Client: The target is the phosphomevalonate dehydratase small subunit from Methanocaldococcus jannaschii.

Target sequence: MELKGRSISKGIIEGIAIVSKKPFSFLGGVDEEGNIIDKDSDLYGQSLKGKIFVFPYGRGSTVGSYVIYGLAKRGILKGIVNKECEPIVATGAILGGIPLVDKIDIEEIKTGDRIVVDGNTGVVKILNK

Starting minibinder: GMIEEIYERLKELLGDNFELDVFEDGPERVLVLFDVEVDPEQAEKIEELLEEDPEMDAKLFLYSSGTASILVNEKFAEKVLEIIEEVFQ

A model of the two together, with the target as the first chain:
């Protein structure tokens, strides 16, 4: 299945999706190793490590851009898919060097799906569908 | 310093309708202008002017909220300020 959206941050990555149905705040929501520590998150106790993170949009402090940047540079966060990103997430992904595609119907993607995020074309492929 | 001067000039042009952050990317600093209230015509004009100087590699993103963000390396801040000034005058 292919989903067409908008390219925000260039690059191509294939990986396993981890999906949140709720907006996410990186500052206070995730630790330096990629563990989700926000007890109100629908992903509490899970990890972003080695994953493509799929969520509606980010919120919270602009410091969240630095959190995303750090996770990306350390090779922990591999890519992002959003319903519609906002400046915090866009900035972190672009400067951190991981692909980001938004304007995607993220309800089509489930945690555990193997997906390809093509940030050069704005296409997300779900390989097991 | 220079960041404060840039902020004050942006304040004169945009009033309270923007935010400015400075993002450190190793030895480089990237200015992130965000929550800029724009209409589609203003956004298009900014994009056109940014494309006329591709060396800047500056980027504008327009969101459904009617706001935009602009990312630019600090060394091109003056050029981007000139573009914003032209569009918002």
């Amino acid at each position: 299945m292919e989903l067409k959206g908008r390219s925000i941050s260039k690059g191509i990555i294939e990986g396993i999706a981890i999906v949140s149905k709720k907006p996410f705040s990186f500052l206070g929501g995730v630790d330096e190793e990629g563990n989700i520590i926000d007890k109100d998150s629908d992903l509490y106790g899970q990890s972003l490590k080695g994953k493509i993170f799929v969520f509606p949009y980010g919120r919270g402090s602009t410091v969240g851009s630095y959190v995303i940047y750090g996770l990306a540079k350390r090779g922990i966060l591999k890519g992002i898919v959003n319903k519609e990103c906002e400046p915090i997430v866009a900035t972190g992904a672009i400067l951190g060097g991981i692909p980001l595609v938004d304007k995607i119907d993220i309800e089509e993607i489930k945690t555990g799906d193997r997906i390809v995020v093509d940030g050069n074309t704005g296409v997300v492929k779900i390989l097991n569908k | 310093g220079m960041i404060e001067e840039i902020y004050e000039r942006l304040k004169e042009l945009l009033g309270d309708n923007f935010e400015l952050d400075v993002f450190e990317d190793g030895p480089e600093r990237v200015l992130v202008l965000f929550d800029v209230e724009v209409d589609p015509e203003q956004a298009e004009k900014i994009e056109e002017l940014l494309e006329e100087d591709p060396e800047m590699d500056a980027k504008l993103f327009l969101y459904s909220s009617g706001t935009a963000s602009i990312l630019v390396n600090e060394k091109f801040a003056e050029k981007v300020l000139e573009i914003i000034e032209e569009v918002f005058q």

Consultant: All structures and binding effects here are predicted by a model, not measured in experiments.

Client: What does Phe23Met/Leu62Tyr/Ser69Trp do to the binder? Its Phe23 lies against target Ser65, Tyr66, Tyr69, Thr91 and Leu95, Leu62 makes a backbone hydrogen bond to target Arg6, and Ser69 touches target Pro87.

Consultant: The design is computed to be unfavorable, so the starting binder remains the template, our best so far. No reliable placement emerges. Losing the aromatic ring or crowding target Pro87 might be responsible.

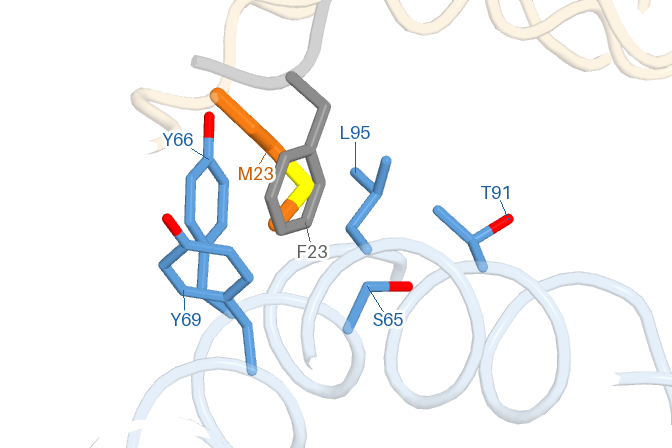
Phe23Met, with the old side chain gray, the new one orange, and target Ser65, Tyr66, Tyr69, Thr91 and Leu95 blue. In every panel, a dashed line is a polar contact in that particular model; the description keeps to bonds found in a majority of the models.

Client: And Asp39Asn/Tyr63Lys/Ser64Pro? Asp39 has no stable contact, Tyr63 rests on target Cys85, Glu86 and Pro87, and Ser64 hydrogen-bonds to target Glu84.

Consultant: That is computed to be neutral, and the template stays. None of the new residues holds the target. The binder shifts, bringing its Val32 onto target Pro87 and its Asp25 onto target Leu95, which may offset the losses.

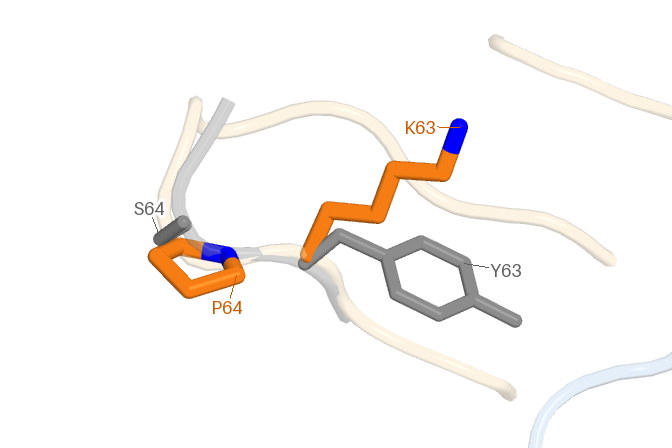
Tyr63Lys and Ser64Pro, with the old binder overlaid on the new pose.

Client: What about Asp21Asn, where the first-strand aspartate just grazes target Thr62?

Consultant: It is computed to be unfavorable and is dropped. The binder cannot be placed with confidence. The negative charge may matter, but that faint contact does not explain the result.

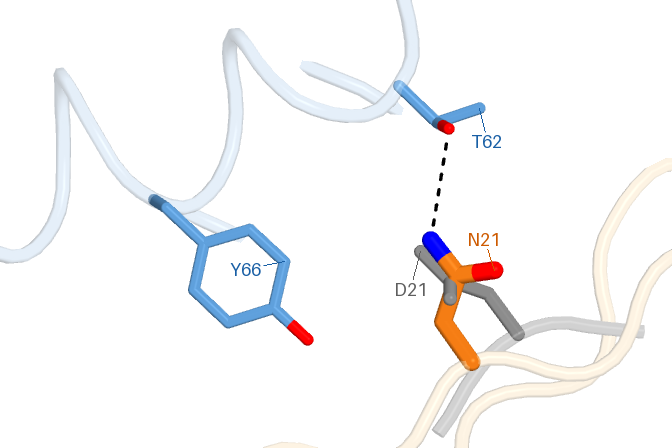
Asp21Asn with target Thr62 and Tyr66.

Client: Tyr63Ile replaces the third-strand ring lying on target Cys85, Glu86 and Pro87. What follows?

Consultant: Computed to be favorable, this becomes the template. Ile63 has no lasting contact, but the binder moves: its Asp25 forms a salt bridge with target Lys73, and its Val32 and Phe34 reach target Pro87 and Ile88, respectively. The gain probably comes from repositioning.

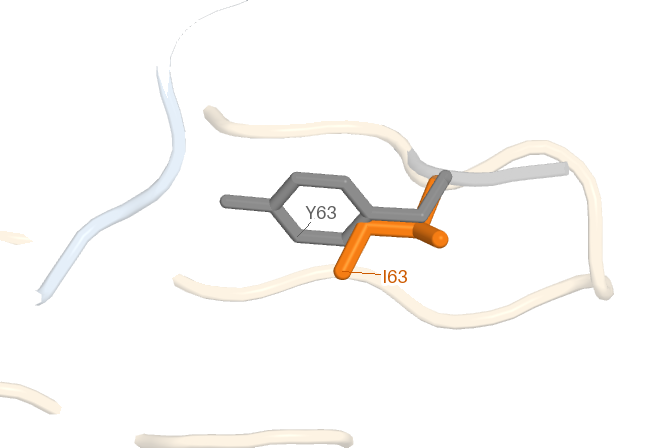
Tyr63Ile, with the old binder overlaid on the new pose.

Client: How does Ile63Tyr/Glu74Gly/Lys75Glu fare? None of the old residues steadily touches the target.

Consultant: It is computed to be strongly unfavorable, so Ile63 stays. There is no dependable pose to interpret, though glycine might make the binder's loop too flexible.

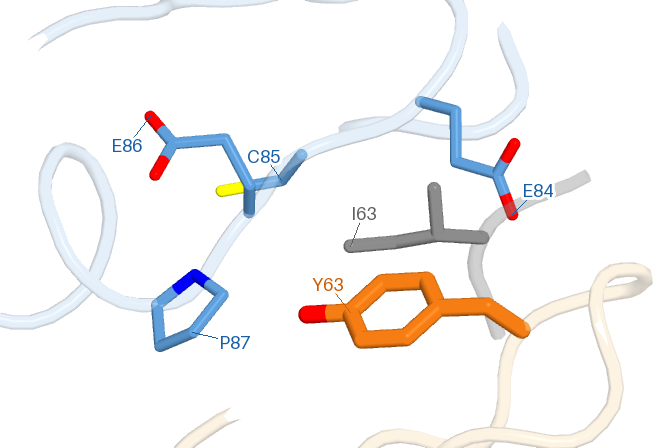
Ile63Tyr with target Glu84, Cys85, Glu86 and Pro87.

Client: And Glu4Met/Ala58Pro/Ser69Ala? Ser69 brushes target Pro87, while the others lack stable contacts.

Consultant: This too is computed to be strongly unfavorable and is set aside. Its placement is uncertain. Proline could strain the loop, or methionine could disturb the first helix, but this design cannot separate them.

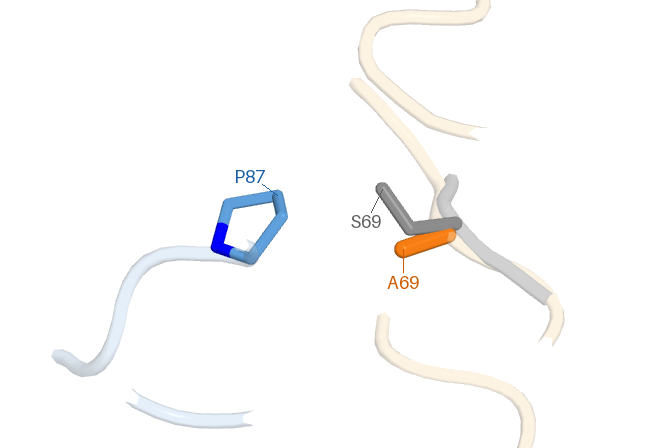
Ser69Ala near target Pro87, with the old binder overlaid on the new pose.

Client: Glu4Met/Arg29Asn/Ile63Tyr changes residues with no steady target partner. What happens?

Consultant: The template holds, as the combination is computed to be strongly unfavorable. No trustworthy pose explains why, although Glu4Met, shared with the previous design, is a suspect.

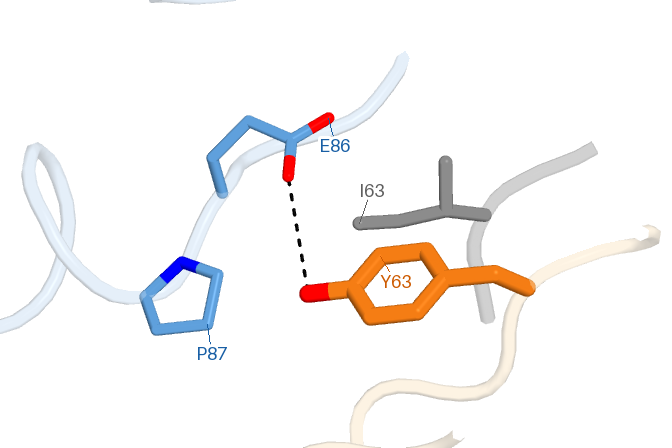
Ile63Tyr with target Glu86 and Pro87.

Client: What of Asp25Leu/Val30Leu/Leu71Met? Asp25 hydrogen-bonds to target Tyr69 and pairs with target Lys73, Val30 grazes target Leu95, and Leu71 sits against target Ala90, Thr91 and Ile94.

Consultant: These mutations are computed to be unfavorable together and are not kept. Leu25 lies on target Ile94 and Leu95, Leu30 skims Ile94, and Met71 keeps the leucine's partners. The added hydrophobic contact may not repay the lost hydrogen bond and salt bridge.

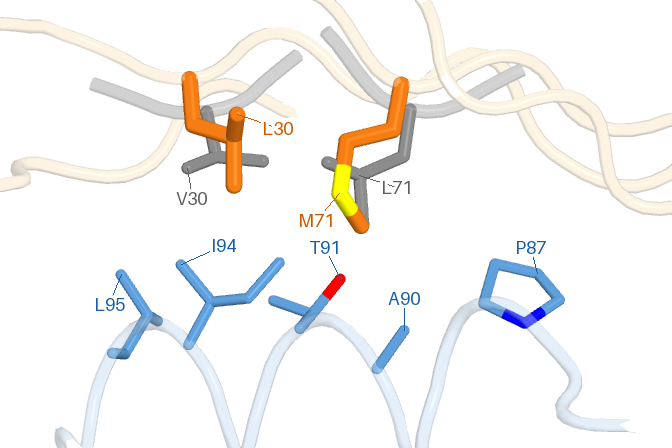
Leu71Met and Val30Leu with target Pro87, Ala90, Thr91, Ile94 and Leu95.

Client: And Ile46Leu/Ile63Tyr/Lys75Glu, again at positions without stable contacts?

Consultant: This design is computed to be favorable and takes over as template. Tyr63 returns to target Cys85, Glu86 and Pro87. The binder shifts, restoring its Val22 backbone hydrogen bond to target Tyr66 but losing the salt bridge. The earlier design with Tyr63 and Glu75 had Gly74 and lacked Leu46, so keeping Glu74, gaining Leu46 in the second helix, or both probably makes the difference.

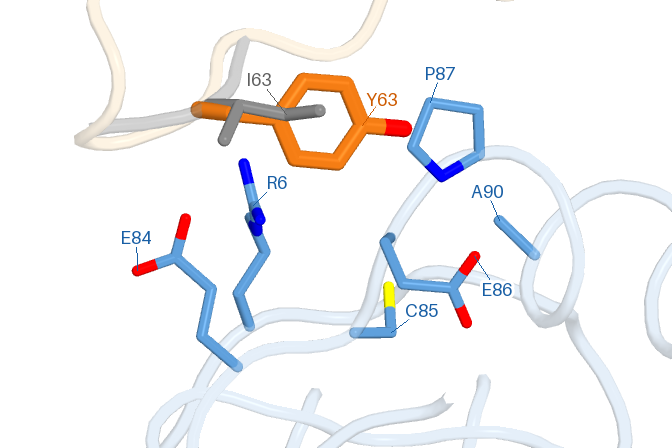
Ile63Tyr near target Arg6, Cys85, Glu86 and Pro87, with the old binder overlaid on the new pose.

Client: What does Arg29Asn do alone? That second-strand arginine has no consistent contact.

Consultant: Alone, it is computed to be favorable and joins the template. Asn29 rests against target Leu95 and hydrogen-bonds to its backbone, while a shift brings binder Leu31 onto target Thr91. A short, neutral amide likely fits here better than a long, charged arginine, although it did not rescue the earlier design containing Glu4Met.

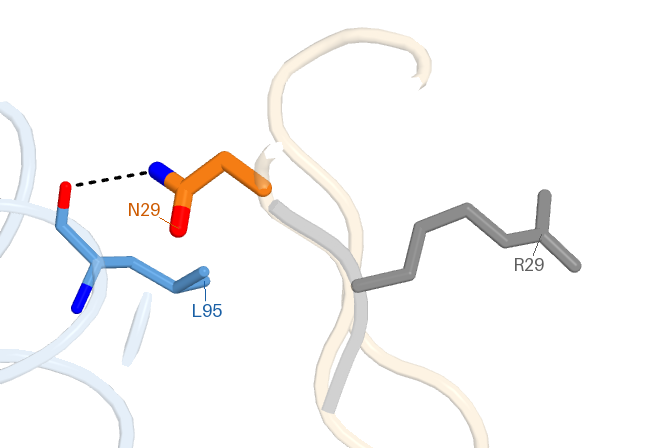
Arg29Asn beside target Leu95, with the old binder overlaid on the new pose.

Client: And Glu4Met by itself? Glu4, in the first helix, has no regular target partner.

Consultant: The effect is computed to be strongly unfavorable, so Glu4 stays. Met4 has no partner either, yet binder Asn29 loses its hold on target Leu95. The cause looks indirect, perhaps altered charge or helix behavior, and may also apply to both earlier designs with this mutation.

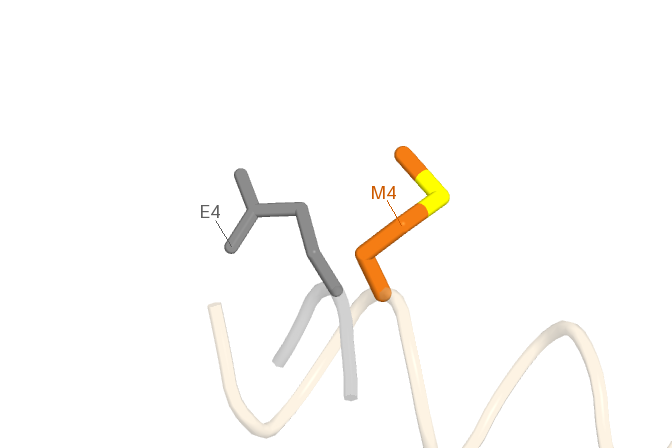
Glu4Met in the binder.

Client: How about Leu31Tyr? This second-strand leucine nestles against target Thr91, Ile94 and Leu95.

Consultant: Tyrosine is computed to be unfavorable, and leucine remains. Of those partners, Tyr31 keeps only Ile94. Its larger, more polar ring probably fits this mostly hydrophobic patch less well.

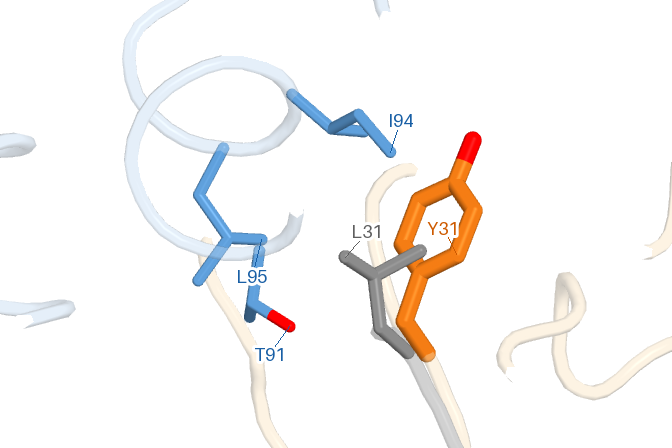
Leu31Tyr with target Thr91, Ile94 and Leu95.

Client: What if it comes as Leu31Tyr/Tyr63Met/Glu75Lys? Leu31 covers that same patch, Tyr63 now only skims target Glu86 and Pro87, and Glu75 has no stable contact.

Consultant: Together they are computed to be neutral, leaving the template unchanged. Tyr31 again touches only target Ile94, but binder Met63 and Ser69 settle on target Pro87, possibly compensating.

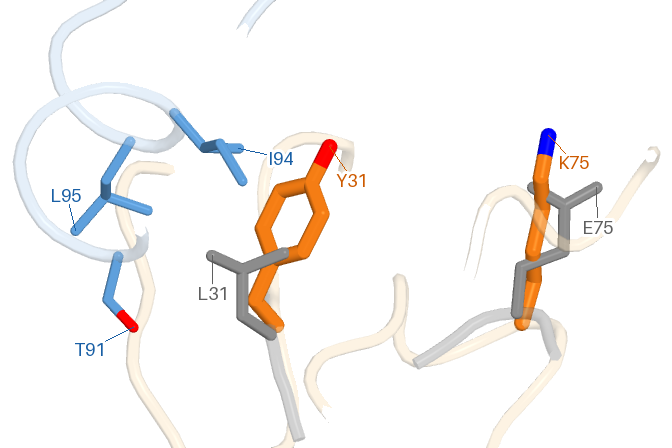
Leu31Tyr and Glu75Lys, with target Thr91, Ile94 and Leu95.

Client: And Lys11Glu/Ser64Pro/Asn73Arg? None of these residues steadily contacts the target in the template.

Consultant: The set is computed to be favorable and is carried forward. Arg73 lightly touches target Ile94, while Glu11 and Pro64 make no lasting contact. Proline might stiffen its loop, but the contacts explain little and no single mutation can take the credit.

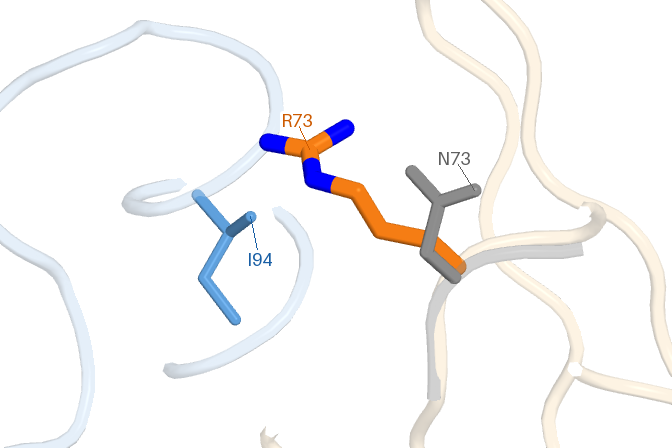
Asn73Arg with target Ile94.

Client: Which design is best overall?

Consultant: That one, which is computed to be far more favorable than the start. It carries Lys11Glu/Arg29Asn/Ile46Leu/Ser64Pro/Asn73Arg/Lys75Glu, and its interface is predicted with confidence.

Final sequence: GMIEEIYERLEELLGDNFELDVFEDGPENVLVLFDVEVDPEQAEKLEELLEEDPEMDAKLFLYPSGTASILVREEFAEKVLEIIEEVFQ

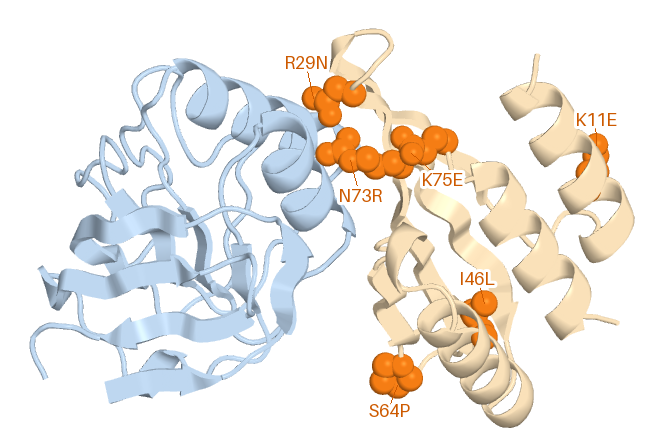
The final complex, with the target pale blue, the binder pale orange, and side chains that differ from the start as orange spheres.

Client: So what does this target want from a binder?

Consultant: The predictions favor strands that present hydrophobic side chains. Aromatic Phe23 covers target Thr62, Ser65, Tyr66 and Thr91, and Phe61 covers target Ile8 and Cys85 through Pro87. Aliphatic Leu31, Leu33 and Leu71 share the target's helical surface from Pro87 to Leu95.

Polar groups complete the modelled interface. Binder Asp25 hydrogen-bonds to target Tyr69, while the short amide of Asn29 and the longer Lys59 reach the target backbone at Leu95 and Ser7, respectively. Binder Glu24 and Leu60 add backbone hydrogen bonds to target Tyr66 and Arg6.

The predictions disfavor Glu4Met, Asp21Asn and Leu31Tyr as single mutations, so even acidic residues with little or no contact deserve care. Replacing Phe23 or Asp25, or putting glycine at binder position 74, also looks risky, though that evidence comes only from combined mutations.